# An antibody Fv against glycine cleavage system H protein

The starting design is an Fv modelled against the glycine cleavage system H protein from Flavobacteriales. Its CDR-H3 runs along the end of a target strand, CDR-H2 covers a partly hydrophobic patch nearby, and the light chain meets the adjoining loops.

Target: MLIPKNHYYTENHLWLRKIGLYDFCVGITDFAQKEIGEIHLVEYMRQESIIGKENHFGAIHGINKTFSLVAPCEFQIVEMNENVAVKPSHINTDPYNSWFFILSTHISTNEFLTCEEYLQITK

Starting design: VH: QVQLQQSGPRLVRPSQTLSLTCAISGDLVLTDRSLWSWIRQSPSRGLEWLGRTVYFEQWTNKYAVSVESRITVNPDTSRNQFTLQLNSVTPEDTALYYCARIKLGEDKPFYFDYWGQGTLVTVSS VL: QSALTQPASVSGSPGQSITISCTGTSSVEFFFNRVHWYQQHPDKAPKVLLYEVSQRPSGVSSRFSGSKSGNTASLTISGLQAEDQADYHCQSYVGFPVAVFGGGTKLTVL

Folding the sequences together gives this model.
Amino acid sequence: MLIPKNHYYTENHLWLRKIGLYDFCVGITDFAQKEIGEIHLVEYMRQESIIGKENHFGAIHGINKTFSLVAPCEFQIVEMNENVAVKPSHINTDPYNSWFFILSTHISTNEFLTCEEYLQITK
Amino acid sequence: QVQLQQSGPRLVRPSQTLSLTCAISGDLVLTDRSLWSWIRQSPSRGLEWLGRTVYFEQWTNKYAVSVESRITVNPDTSRNQFTLQLNSVTPEDTALYYCARIKLGEDKPFYFDYWGQGTLVTVSS
Amino acid sequence: QSALTQPASVSGSPGQSITISCTGTSSVEFFFNRVHWYQQHPDKAPKVLLYEVSQRPSGVSSRFSGSKSGNTASLTISGLQAEDQADYHCQSYVGFPVAVFGGGTKLTVL
Repeated sequence: MLIPKNHYYTENHLWLRKIGLYDFCVGITDFAQKEIGEIHLVEYMRQESIIGKENHFGAIHGINKTFSLVAPCEFQIVEMNENVAVKPSHINTDPYNSWFFILSTHISTNEFLTCEEYLQITK
Repeated sequence: QVQLQQSGPRLVRPSQTLSLTCAISGDLVLTDRSLWSWIRQSPSRGLEWLGRTVYFEQWTNKYAVSVESRITVNPDTSRNQFTLQLNSVTPEDTALYYCARIKLGEDKPFYFDYWGQGTLVTVSS
Repeated sequence: QSALTQPASVSGSPGQSITISCTGTSSVEFFFNRVHWYQQHPDKAPKVLLYEVSQRPSGVSSRFSGSKSGNTASLTISGLQAEDQADYHCQSYVGFPVAVFGGGTKLTVL
């Protein structure tokens, strides 16, 4: 199972790659895409919304299950990846290069899991 | 170290397409560490951000709402440059046009650190 | 209506301190300390002066300082000098990467 060391993780199987002081590209992990199966639809909220911790903001529909997108922290969605919406199965092929959206947050990276910590929760 | 060198016509007629080029030295346009942007300046509107392109595993663009129906920003990796095309120009598009960069990185603040020299484009009959 | 409002002009004498304000509407991302200031001399491109409210790039004099309270940011220039005569622009975001600039402030040194 591939778990990149240069990413942050959440208990709800999101990965975050930090691109700025407050800014992250976000997708789902290889573990999550395997559980969901072949993905045919991604639904999420419109950008520019501020989303509170633990709020539902979208869903990913695959052949095995529907995966709920739950906010790991308070954040703002600032850009959506239109390419993922058009071809969702690309997430299954290349999950760590298939970012869904860019978020901005004040939350410290200490609130997210490291690769090592995430590995523990997938065992 | 990084230099942005602009080129393009200085006079464009109404309804035509304005095209400008920004050549990059000291950095690569094909990188996931920079946003490549166009900004224009006029006495009536001041500095106005127009849009940017960036490579995040694929090219992704964002444009100002005011011009999004008319603008295209294109990278050219073979020549290490990026271009602005603004269609259907009017005299209100007369401005001094700049290209500019934002450096990306985990600890990078997002300000425009390198600017081109500017190209004054007049839209007139 | 600009999302960032600056005074059109400000003036001062050599040695004085002056302050240039930049007030954002509720849509501007001052919440993230994304406030940057640019100095622009005649016929030159803007050049970053301060970033993240108050941080100075290498080579910028400590005479330039910045602060923020609520949706108003301030650039203060102490010990005003003739070469400080320029245009000053504040910049922020209405949801990165969508940048917004203030209208600019012309500083005259008398």

Numbering is sequential along each chain, and binder residues are marked heavy or light. All structures and effects here come from computational prediction and scoring, and none has been confirmed by experiment. Each mutant is built on and compared with the incumbent, the best design so far.

## Around the target's Asp23 and Asn83

The first mutant combines heavy P109R/light F31L. Heavy Pro109 grazes target Leu21, while light Phe31 rests on target His106 and makes a backbone hydrogen bond to it. The pair is far inferior by the score. No reliable pose emerges, so lost loop rigidity and lost aromatic packing are both possible causes.

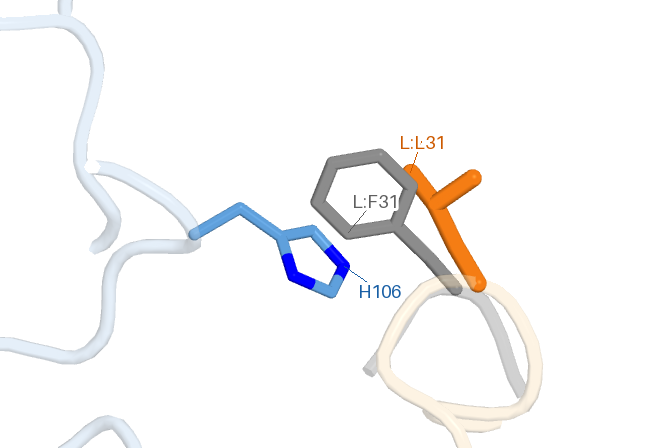
Light F31L by target His106, overlaid on the incumbent's pose, with the old side chain gray, the new one orange and the target blue. The close-ups each come from a single predicted structure, whose polar contacts are dashed; some don't hold up in repeat predictions, and the text doesn't count them.

Heavy Q58I replaces a glutamine that touches and hydrogen-bonds to target Asn83. The score is essentially unchanged. Isoleucine keeps the packing without the bond, suggesting that this bond contributes little. Glutamine stays.

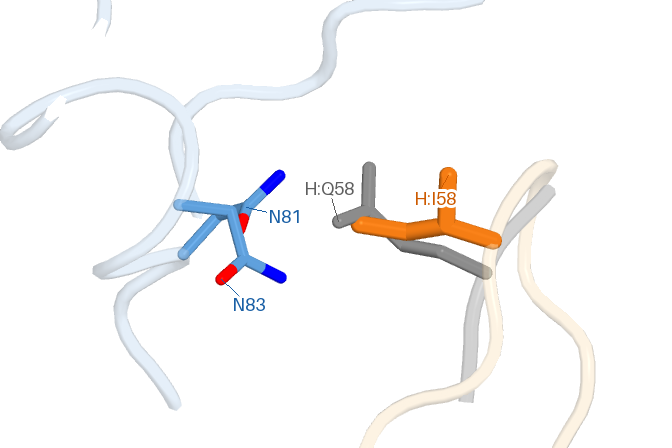
Heavy Q58I with target Asn81 and Asn83.

Light R34V changes an arginine that forms a salt bridge with target Asp23 and a hydrogen bond with target Ser104. This mutant is expected to be a much weaker binder. It cannot be placed with confidence, plausibly because a short, nonpolar valine supplies neither interaction.

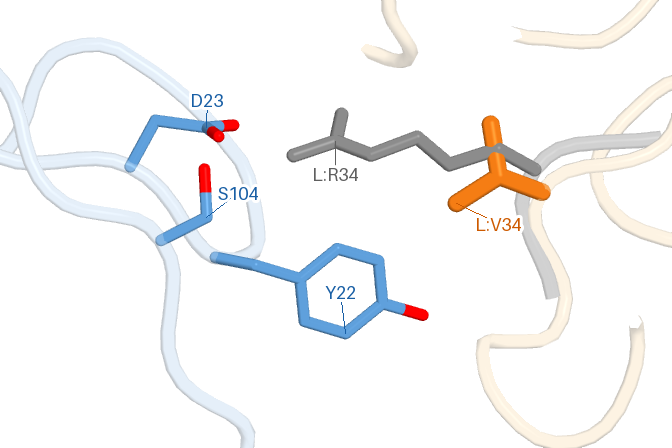
Light R34V on the incumbent's pose, with target Tyr22, Asp23 and Ser104.

## The CDR-H2 patch and the CDR-H3 loop

Heavy T60Y enlarges a threonine that only brushes target Glu79 and Trp99. It is predicted to destabilize the complex. Tyrosine hydrogen-bonds to target Asn81 and packs against target Asn81, Asn83 and Trp99, but heavy Phe56 loses its contacts with target Ile19 and Ile102 and its backbone bond to target Trp99. The ring seems to gain contacts at its neighbor's expense.

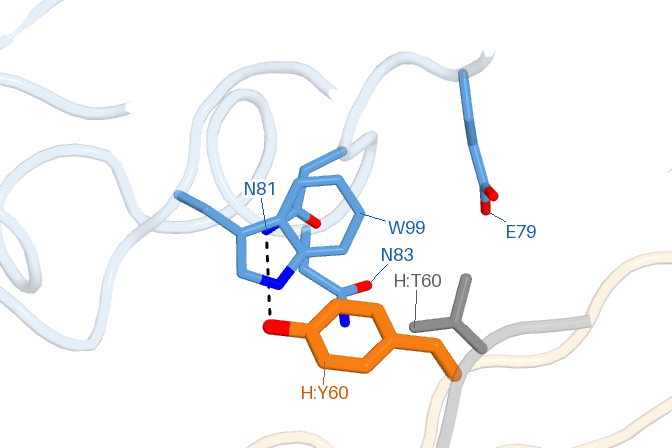
Heavy T60Y with target Glu79, Asn81, Asn83 and Trp99.

Heavy D107I swaps an aspartate in marginal contact with target Lys18 and Leu21. By the score it is far inferior, and its pose is uncertain. Such slight contacts do not explain the drop; perhaps aspartate supports the loop's shape.

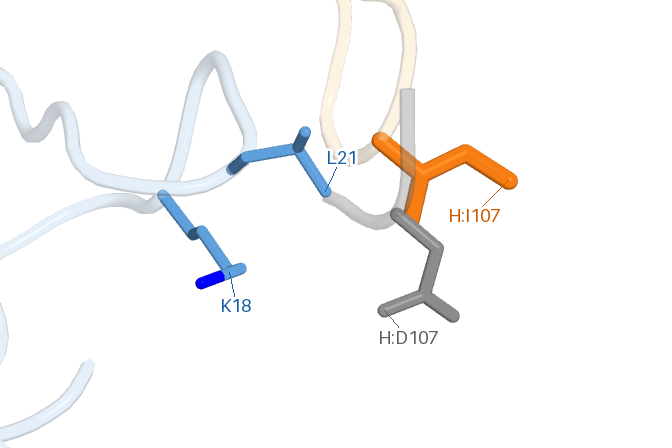
Heavy D107I with target Lys18 and Leu21.

Heavy F56L alters the ring lying against target Ile19, Trp99 and Ile102. This mutant is expected to be a stronger binder and becomes the incumbent. Leucine trades target Ile102 for Cys25, keeping the other packing and the backbone bond to target Trp99, while heavy Gln58 gains a hydrogen bond to the backbone of target Asn97. A smaller, branched hydrophobe probably fits this patch more comfortably.

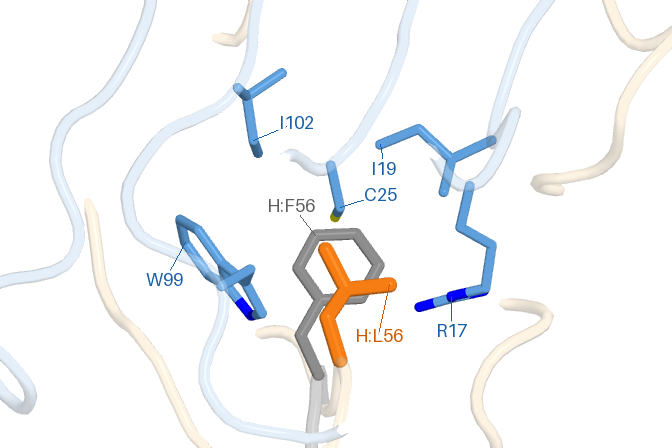
Heavy F56L with target Arg17, Ile19, Cys25, Trp99 and Ile102.

Heavy F110R puts a charge where phenylalanine covers target Ile19, Gly20 and Asp23. The prediction is a greatly destabilized complex, with no dependable pose. Despite the nearby acid, this site appears to need nonpolar packing.

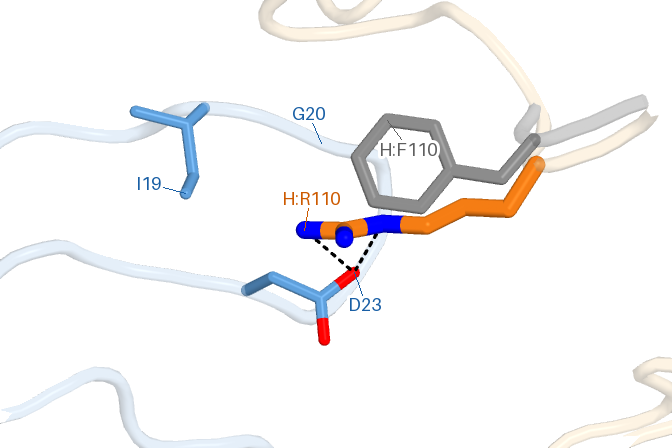
Heavy F110R with target Ile19, Gly20 and Asp23.

## Along the target's Val78 strand

Light G95L adds a side chain where glycine scarcely reaches target Val78. It is superior by the score and is carried forward. Leucine packs against target Gln76 and Val78, likely filling unused space. Heavy Thr60 also gains a hydrogen bond to target Glu79, although the bonds from heavy Gln58 to target Asn83 and from light Phe31 to target His106 disappear.

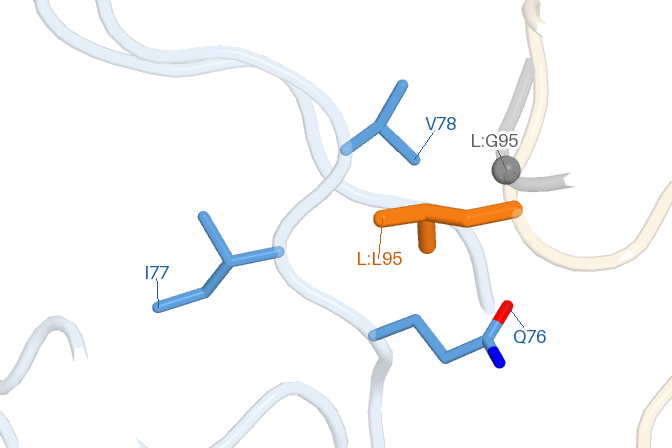
Light G95L with target Gln76, Ile77 and Val78.

Heavy N61H replaces an asparagine at the fringe of target Glu79. Predicted binding is about the same, so the incumbent stays. Histidine hydrogen-bonds to target Glu82, and heavy Gln58 and Trp59 bond to target Asn83. These polar contacts may merely replace bonds to water.

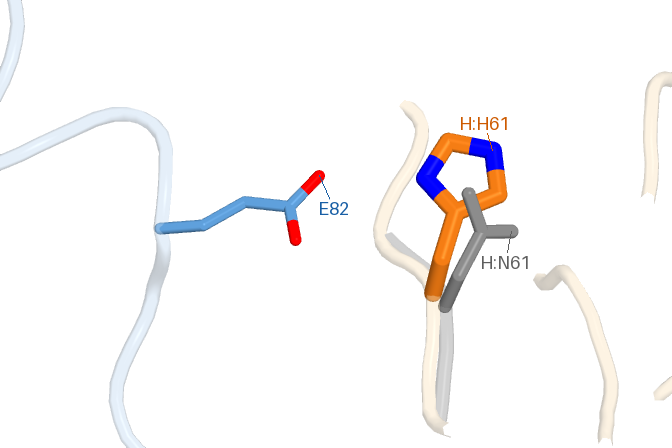
Heavy N61H with target Glu82.

## CDR-H3 and the surrounding loops

Heavy F110Y adds a hydroxyl to the ring over target Ile19, Gly20 and Asp23. A much weaker binder is expected. Tyrosine leaves target Ile19 and hydrogen-bonds to target Asp23 and the backbone of target Leu21 and Tyr22. New contacts appear elsewhere too, including a salt bridge from heavy Asp32 to target Arg17. However, heavy Gly105, Glu106 and Lys108 lose backbone bonds to target Gly20, Lys18 and Leu21, respectively. Accommodating a polar group here apparently disrupts the loop's backbone pairing.

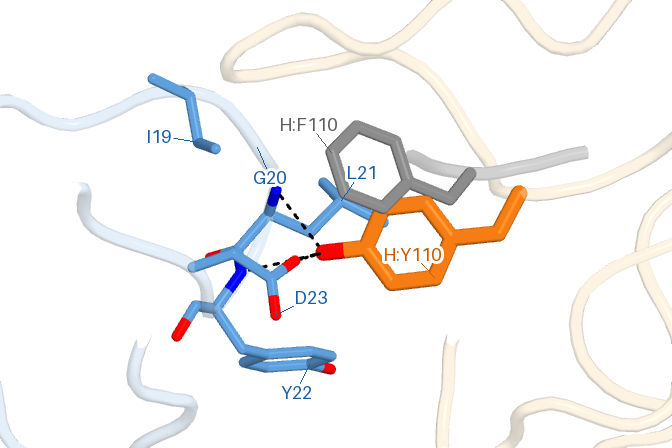
Heavy F110Y with target Ile19 through Asp23.

Light F30L changes a residue with no consistent target contact. The mutant is about level by the score and is not kept. Leucine also stays unengaged, which may explain the tolerance, though light Phe31 gains packing against target Ile50 and Glu74.

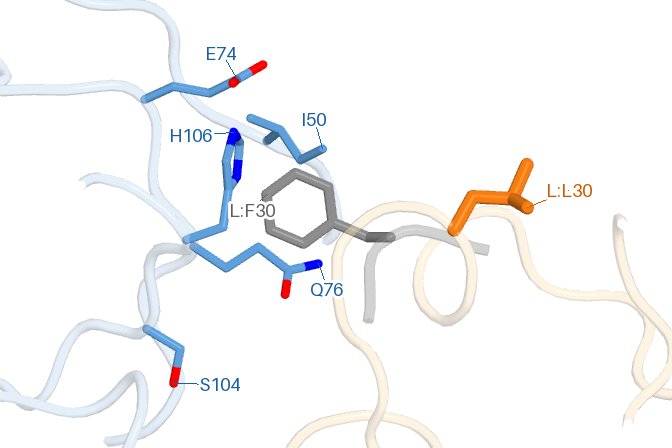
Light F30L with target Ile50, Glu74, Gln76, Ser104 and His106.

Heavy D107Y revisits the aspartate, which now skims only target Leu21. It is inferior by the score. Tyrosine makes the same faint contact, while heavy Gln58 and Glu106 gain hydrogen bonds to target Asn83 and Tyr8. The contacts leave the loss unexplained, but as with isoleucine, the loop may prefer a small acidic residue.

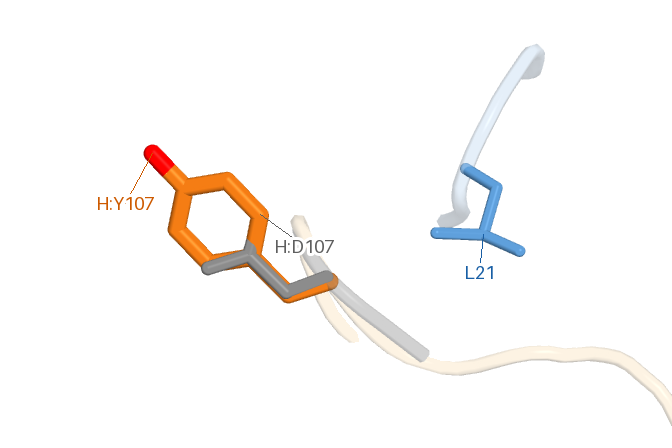
Heavy D107Y with target Leu21.

Heavy L104Y/E106W introduces two aromatics. Heavy Leu104 grazes target Ile19, and heavy Glu106 lies against target Lys18 with a backbone bond to it. The pair is predicted to destabilize the complex severely and yields no trustworthy pose. Crowding or the lost negative charge could be responsible, but neither replacement is tested alone.

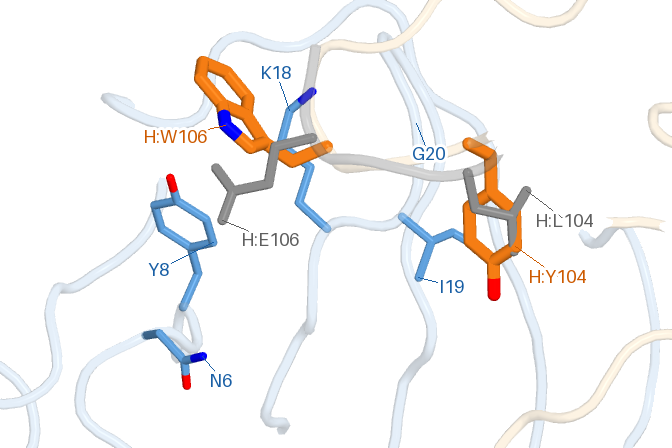
Heavy L104Y/E106W on the incumbent's pose, with target Asn6, Tyr8, Lys18, Ile19 and Gly20.

Heavy L35A/E57S shortens two side chains. Heavy Leu35 has no regular target partner, while heavy Glu57 forms a salt bridge with target Arg17 and touches target Asn97. The pair is predicted to stabilize the complex and is kept. Alanine remains out of contact, and serine hydrogen-bonds to both target residues. Heavy Trp59 and Glu106 gain bonds to target Asn83 and Tyr8, and heavy Arg33 no longer sits close to target Arg17. Reduced repulsion may help, though the two replacements' effects cannot be separated.

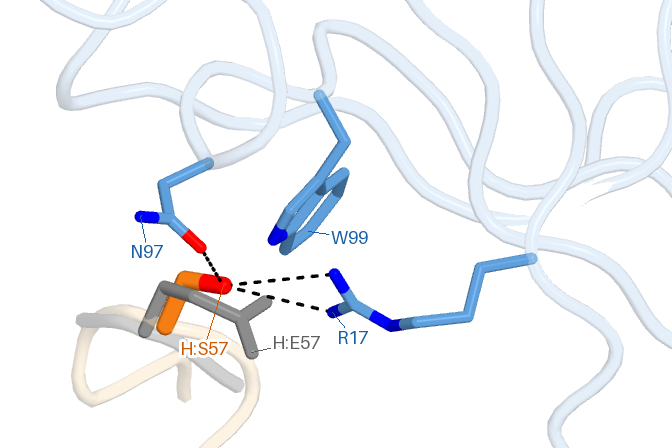
Heavy E57S with target Arg17, Asn97 and Trp99.

## The whole interface

The best design carries heavy L35A/F56L/E57S and light G95L. It is far superior to the start by the score, and its interface is confidently predicted.

Final design: VH: QVQLQQSGPRLVRPSQTLSLTCAISGDLVLTDRSAWSWIRQSPSRGLEWLGRTVYLSQWTNKYAVSVESRITVNPDTSRNQFTLQLNSVTPEDTALYYCARIKLGEDKPFYFDYWGQGTLVTVSS VL: QSALTQPASVSGSPGQSITISCTGTSSVEFFFNRVHWYQQHPDKAPKVLLYEVSQRPSGVSSRFSGSKSGNTASLTISGLQAEDQADYHCQSYVLFPVAVFGGGTKLTVL

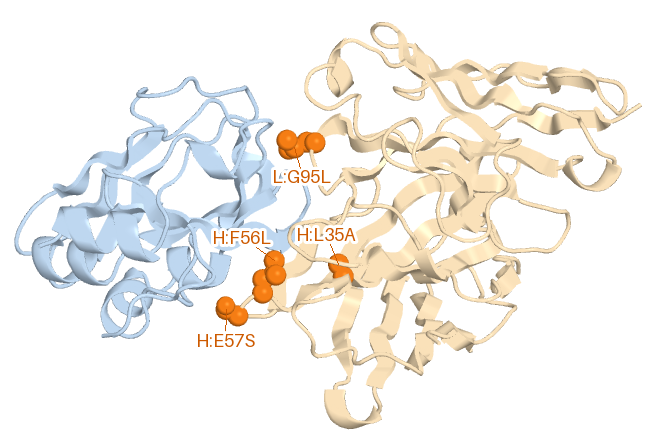
The final complex, with the target pale blue, the binder pale orange and side chains that differ from the start as orange spheres.

The predictions favor a CDR-H3 whose heavy Gly105, Glu106 and Lys108 make backbone bonds along target Lys18 to Leu21. Around that pairing, they prefer a nonpolar phenylalanine at heavy 110, aspartate at heavy 107, and arginine at light 34 facing target Asp23. Leucine suits the packing sites at heavy 56 and light 95, and serine at heavy 57 is favored together with alanine at heavy 35. Heavy Arg52 and light Glu52 retain contacts with target Glu79 and Tyr22, though neither is varied.

The predictions disfavor polar groups at heavy 110, a bulky ring at heavy 60, and the larger hydrophobes tried at the CDR-H3 tip. Extra hydrogen bonds appear to be a poor trade when they cost existing packing or backbone pairing.